# A minibinder against a Holliday junction resolvase

The target is a Holliday junction resolvase from Lacticaseibacillus, a type of enzyme that cuts four-way DNA junctions. The sequence used here may be a single domain of the protein.

Target sequence: MTQYAQRAFTGEPLEGPIDFRLKIYRPIQKAGSKALKAKKVSGEILPTVKPDLDNVYKAVSDALTGIVYVDDNQVTDLLVIKRYSDNPRVEVEIKGLE

The site consists of an exposed β-strand near the target's C-terminus, the helix beside it and several surrounding loops. The binder, 76 residues long, lays its first strand along the target's strand and brings two helices against the neighboring surface.

Starting binder: RADFVVRFDPPSDDALDALERTGRFVGPQTVEARLRSPRRPDATLRRFAAALPSDAVLLSSSVEDGELSRRWDVPR

Here is the predicted structure of the unmutated complex.
Amino acid sequence: MTQYAQRAFTGEPLEGPIDFRLKIYRPIQKAGSKALKAKKVSGEILPTVKPDLDNVYKAVSDALTGIVYVDDNQVTDLLVIKRYSDNPRVEVEIKGLE
Amino acid sequence: RADFVVRFDPPSDDALDALERTGRFVGPQTVEARLRSPRRPDATLRRFAAALPSDAVLLSSSVEDGELSRRWDVPR
């Protein structure tokens, strides 16, 4: 018997309720005044451009089904935002609530 | 805090468009996944890696504070 057989059931996707957070941080364009860029950094100005958050959520939540959790109907708490940032990135954070 | 975290740095407009359409993490960019799991975090990250484009290249794998982190270069 191998060590892998003893751990065959570990690493299973989450099965209980989950908190799903998706944050899209867009780069700040070089065009514009210094005051405008500062408002984007602070979050006073928010992006009203693509991508559409609902589309991103549906696509990403489907893609992670069977990897991180069993079914996206497990999502009971959802936050999806987009912002400008000096550190552009996309973050997905998932937490079991039980 | 989070049981699973994925980060994509820095996304291009094309990568964001692809994410919106397909949920896929396409390049050019770096993808990092971090998993805080009491069980087999490597099994979950293997499943995640299989969902990346086939030409993705593992750059690093480390454990820090009980969290398994892996980073990939995703060229396209």

Every structure and outcome described here comes from computation, and none has been measured. Each variant carries one mutation in the binder and is compared with the running best, which at first is the starting design.

## Helix 2 and the target's N-terminal loop

With F48V, the binder is predicted to bind the target far less avidly. In the starting design, F48 of the binder's helix 2 rests against target L64. With valine there, no reliable bound structure emerges, so there are no new contacts to inspect. Valine is much shorter than phenylalanine and less at home in a helix, and either could matter.

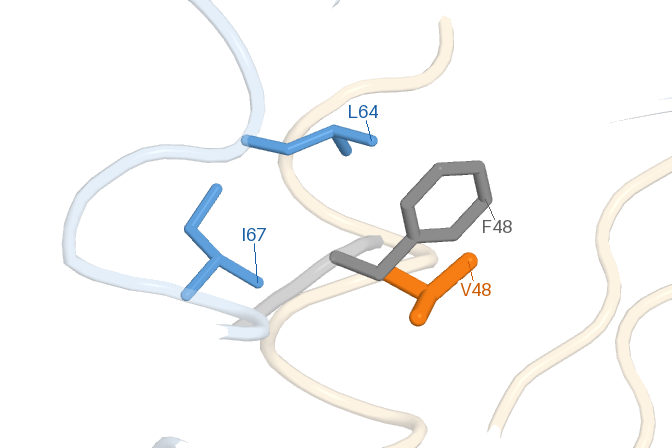
The F48V mutation near target L64 and I67, with the old side chain in gray, the new one in orange and target residues in blue. These views use one predicted model apiece and draw its polar contacts as dashes; some don't hold up in repeat predictions, and the text doesn't count them.

The binder with T44H should, by prediction, bind much less avidly than the running best. Binder T44, one helical turn before position 48, hydrogen-bonds to the backbone of target G11. Histidine bonds to the backbone of target E12 instead, and binder R7 gains contact with target E91. Trading one hydrogen bond for another hardly explains so large a loss, though the bulkier ring may fit poorly against this loop.

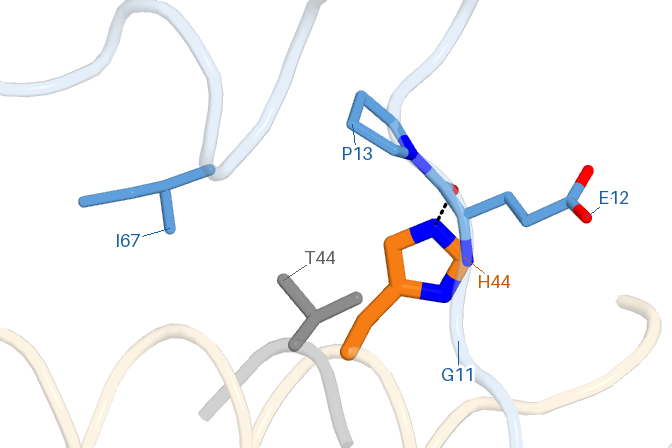
The T44H mutation beside target G11, E12, P13 and I67.

For F48I, computed binding to the target is far weaker than for the running best. As with valine, the model cannot place the binder with any certainty. Isoleucine is larger than valine and strongly hydrophobic, so being nonpolar is evidently not enough. The reach or flat shape of phenylalanine is probably what suits the surface at target L64.

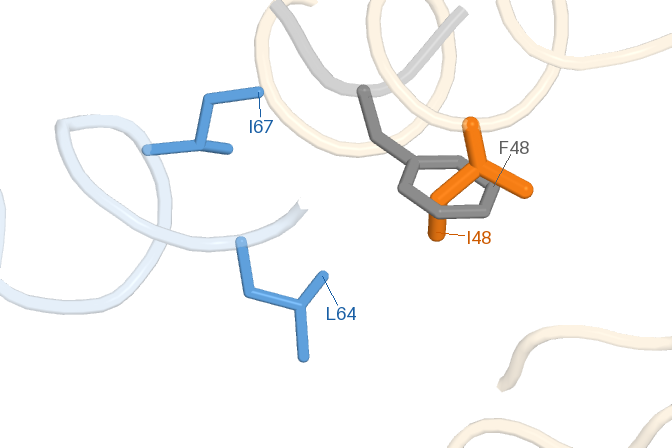
The F48I mutation near target L64 and I67.

## Side chains around the target's helix

With L19N, the binder is expected to bind less avidly. L19, in the binder's helix 1, sits against target V56, V60 and V90, a nonpolar patch spanning helix and strand. Asparagine leaves this patch and only grazes target A59. Binder E20 also loses its hydrogen bond to the backbone of target D52, while binder A2 and R7 pick up contacts with target E93 and E91. A polar amide is a poor partner for valines, which probably accounts for the decline.

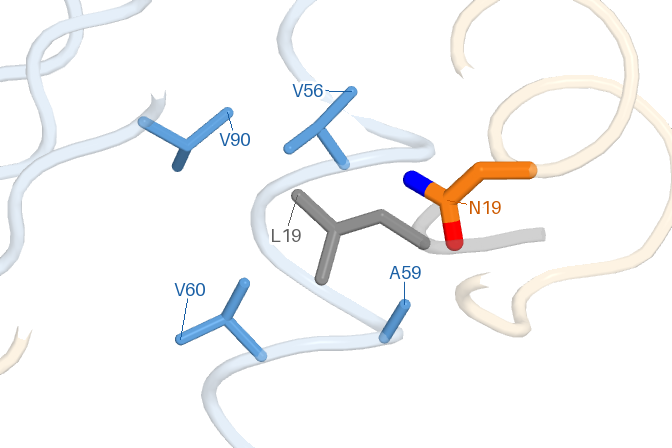
The L19N mutation among target V56, A59, V60 and V90.

The binder with R47F should bind far less avidly than the running best, according to the model. Binder R47, in helix 2, hydrogen-bonds to the backbones of target G11 and I67 and lies against P13 and I67. Phenylalanine cannot make such bonds and meets target F9 instead. Binder R7 and R40 gain contacts, but F48 comes away from target L64. Arginine seems to hold this helix in place by combining a long aliphatic stem with a tip that donates hydrogen bonds.

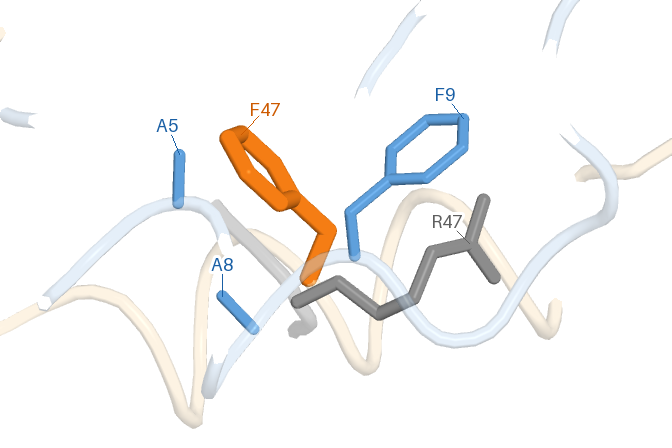
The R47F mutation with target A5, A8 and F9, the old binder laid onto the new pose.

## Strand 1 and the loop that follows

When F4L is assessed, its predicted binding is weaker than that of the running best. Binder F4, in strand 1, pairs with target I94 through the backbone while its ring touches V68 and I94. Leucine keeps the backbone bond and the V68 contact but no longer packs against I94, and binder R7 gains contact with target E91. The likely lesson is that strand pairing needs support from a side chain large enough to cover both hydrophobic residues.

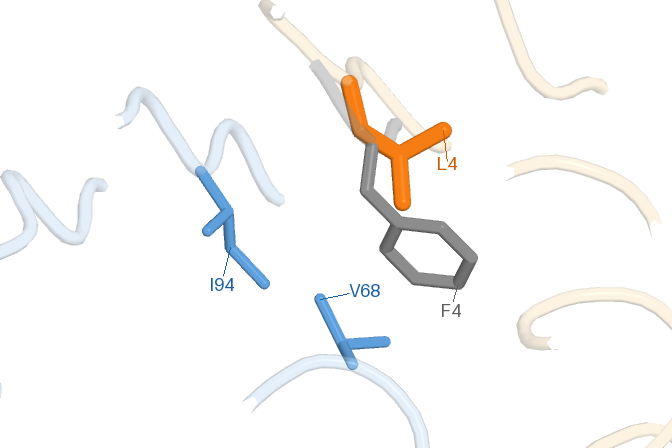
The F4L mutation beside target V68 and I94.

With P10N, the binder is predicted to bind far more avidly. Binder P10, in the loop after strand 1, only brushes target P88, whereas asparagine makes a backbone-to-backbone hydrogen bond with it. Proline has no backbone NH and restricts the chain's shape, so replacing it plausibly lets the pairing extend.

Elsewhere, binder V6 settles against target V92, R7 against E91, and R47 bonds to the backbone of target G66. Binder P11 leaves target R89, and the salt bridge between binder D13 and target R26 disappears. P10N is carried forward as the running best.

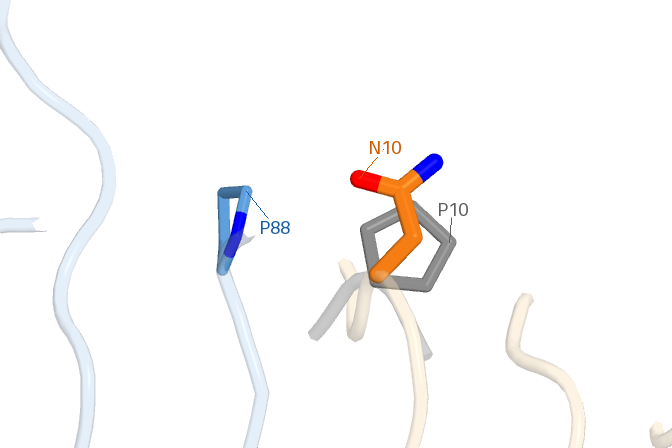
The P10N mutation next to target P88.

The binder with V5T is expected to bind less avidly than the running best. Binder V5, in strand 1, lies against target E93, and the similarly shaped threonine does too. The differences appear elsewhere: binder R7 loses its packing against target E91, and R47 its bond to target G66. Nothing at position 5 itself explains the result.

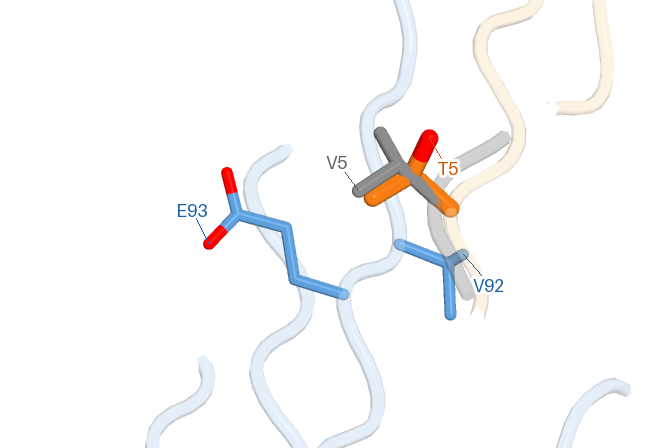
The V5T mutation beside target V92 and E93.

For N10V, modelled binding is much weaker than for the running best. Valine keeps the backbone bond to target P88 and adds packing against P88, R89 and V90. Binder L16 gains contacts with target R26 and P51, and the D13 salt bridge returns. However, binder R7 loses a salt bridge with target E91, F25 leaves target A63, and R47 loses its bond to G66.

The backbone bond alone therefore cannot explain asparagine's advantage. Asparagine tolerates backbone angles that both proline and the β-branched valine resist, and this may let the loop seat the rest of the binder better.

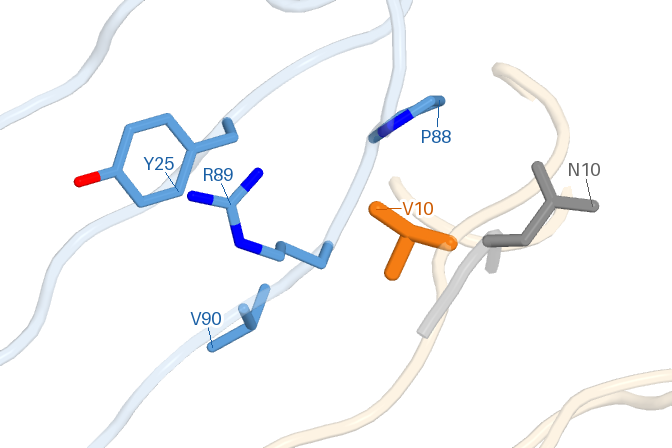
The N10V mutation with target Y25, P88, R89 and V90.

## Charged and nonpolar residues on the helices

With F48R, the binder is predicted to bind far less avidly. Arginine gives up the contact with target L64 and instead lies against T10 and hydrogen-bonds to it. The whole binder shifts: its F4 now meets target L64, while its V6, R7 and F25 lose interactions with target V92, E91 and A63. Arginine has length but carries a charge, so together with valine and isoleucine it suggests that position 48 needs a side chain both large and nonpolar.

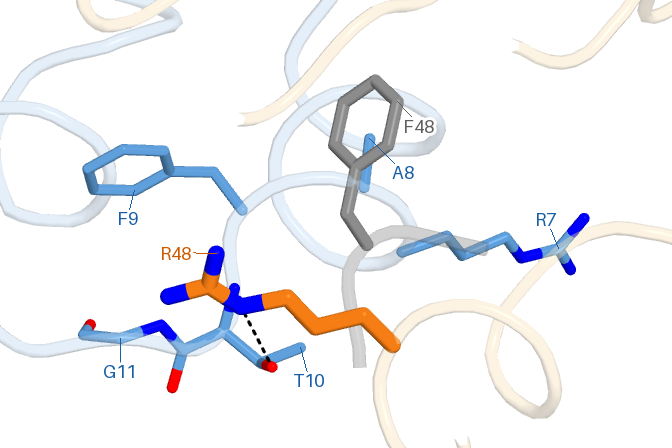
The F48R mutation with target R7, A8, F9, T10 and G11, the old binder laid onto the new pose.

The binder with L16E should, in the model, bind much less avidly than the running best. Binder L16, in helix 1, makes only glancing contact with target R26 and V90. Glutamate lies against R26 and forms a salt bridge with it, as binder D13 now does too. Meanwhile binder V6, R7 and F25 lose their interactions with target V92, E91 and A63. Attraction to R26 may draw the binder out of a better position, so an appealing charge pair has to be judged across the whole interface.

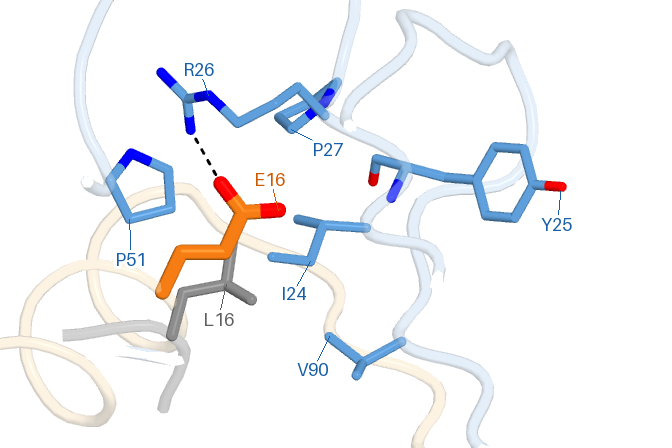
The L16E mutation among target I24, Y25, R26, P27, P51 and V90.

Assessed for binding, the E20L variant is computed to bind more strongly than the running best. Binder E20, in helix 1, touches target P51, N55 and V56 and hydrogen-bonds to N55 and the backbone of D52, but its negative charge lies close to that of D52. Leucine gives up those bonds and nestles against target I24 and V56. Binder R21 gains contact with target P51, and R7 loses its salt bridge with E91.

Removing the repulsion and covering nonpolar surface probably outweigh the lost polar interactions, although this variant cannot separate the two effects. The running best becomes P10N + E20L.

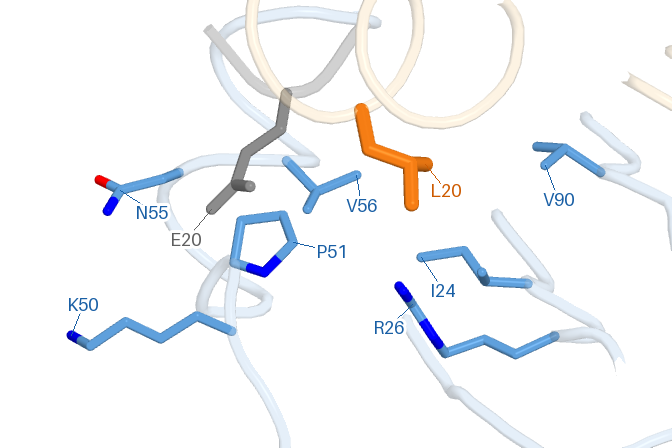
The E20L mutation among target I24, R26, K50, P51, N55, V56 and V90.

## Along strand 1 and its flanks

With F8M, the binder is expected to bind less avidly. Binder F8, in strand 1, pairs with the backbone of target V90 and packs against it, and methionine does both as well. Its neighbors change, though: binder F4, L19 and L20 lose contact with target I94, V90 and I24, respectively. Binder L19 moves to target A59, P11 meets R89, and the D13 salt bridge reappears. The rigid ring may organize the surrounding hydrophobic cluster better than a flexible chain can.

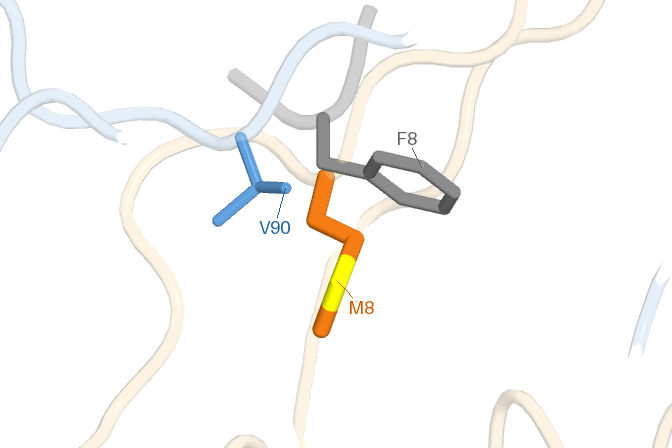
The F8M mutation beside target V90.

The binder with V5T, now made on P10N + E20L, is predicted to bind about as avidly as the running best, which stays unchanged. Threonine again lies against target E93, and this time no other contact changes. Since the same mutation was unfavorable earlier, its effect appears to depend on the rest of the binder.

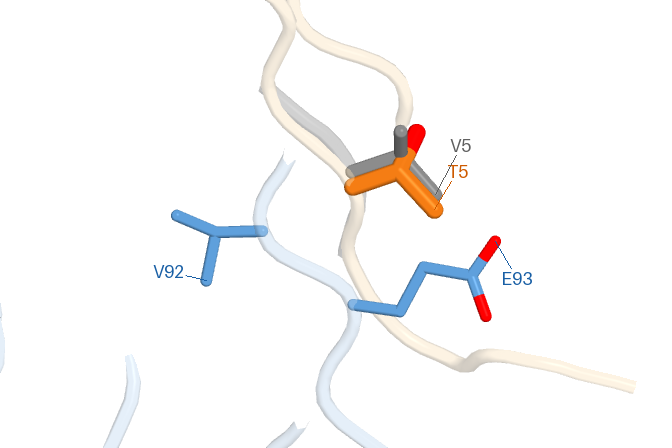
The V5T mutation next to target V92 and E93.

For R47E, modelled binding is weaker than for the running best. Here binder R47 rests on target P13 and I67 and hydrogen-bonds to the I67 backbone, whereas glutamate only contacts target T10. Helix 1 also rearranges, with binder L19 and L20 leaving target V90 and I24 for A59 and N55, and R21 leaving P51. Binder F25 gains contact with target L64. Like phenylalanine, glutamate cannot donate a side-chain hydrogen bond to a backbone carbonyl, which may be why neither replaces arginine.

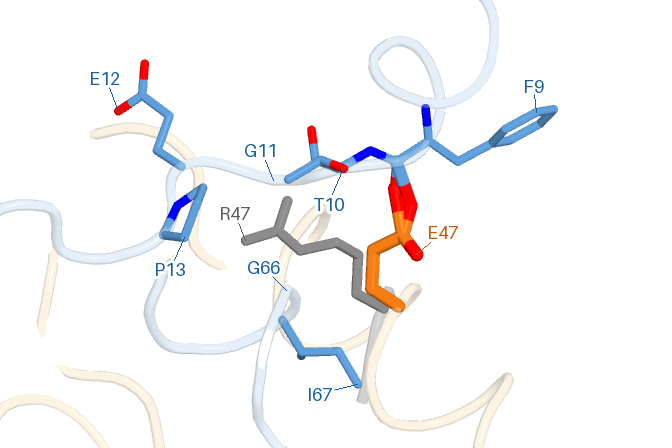
The R47E mutation with target F9, T10, G11, E12, P13, G66 and I67.

With R1Y, the binder is predicted to bind far less avidly. At the binder's N-terminus, arginine and tyrosine alike just skim target K95, and the only other change is that binder R21 loses contact with target P51. These contacts do not account for so large a drop.

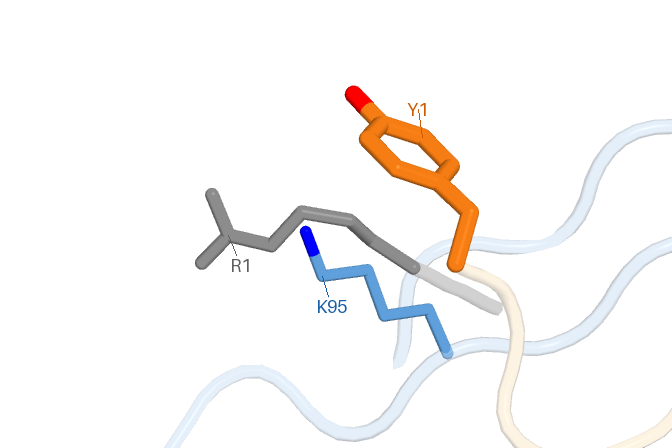
The R1Y mutation near target K95.

## What this target wants from a binder

The best design overall is P10N + E20L. It is predicted to bind far more strongly than the starting design, and its interface is modelled with confidence.

Final binder: RADFVVRFDNPSDDALDALLRTGRFVGPQTVEARLRSPRRPDATLRRFAAALPSDAVLLSSSVEDGELSRRWDVPR

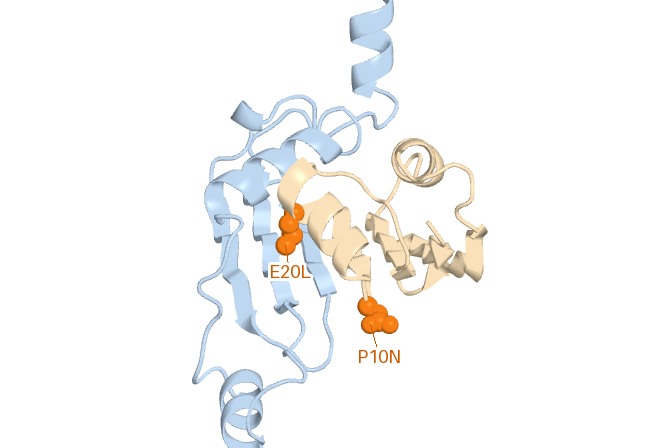
The whole final complex, with the target in pale blue, the binder in pale orange and the side chains that differ from the start as orange spheres.

The predictions favor a binder strand whose backbone pairs with target I94, V92 and V90, continuing to P88 through asparagine at binder position 10. Along this strand they favor phenylalanine at positions 4 and 8, covering target V68, I94 and V90. Position 5 accepts valine or threonine in the final design.

On the binder's helix 1, they favor leucine at positions 19 and 20, against target V90, I24 and V56. On helix 2, they favor phenylalanine at 48 against target L64, arginine at 47 reaching the I67 backbone, and threonine over histidine at 44. Arginine is also preferred to tyrosine at position 1, for reasons that remain unclear.

The predictions argue against shrinking the binder's aromatic side chains, putting polar or charged groups on the target's hydrophobic patches, and placing proline or valine at position 10. They also disfavor an acid beside target D52, and a salt bridge to target R26 that comes at the cost of contacts elsewhere.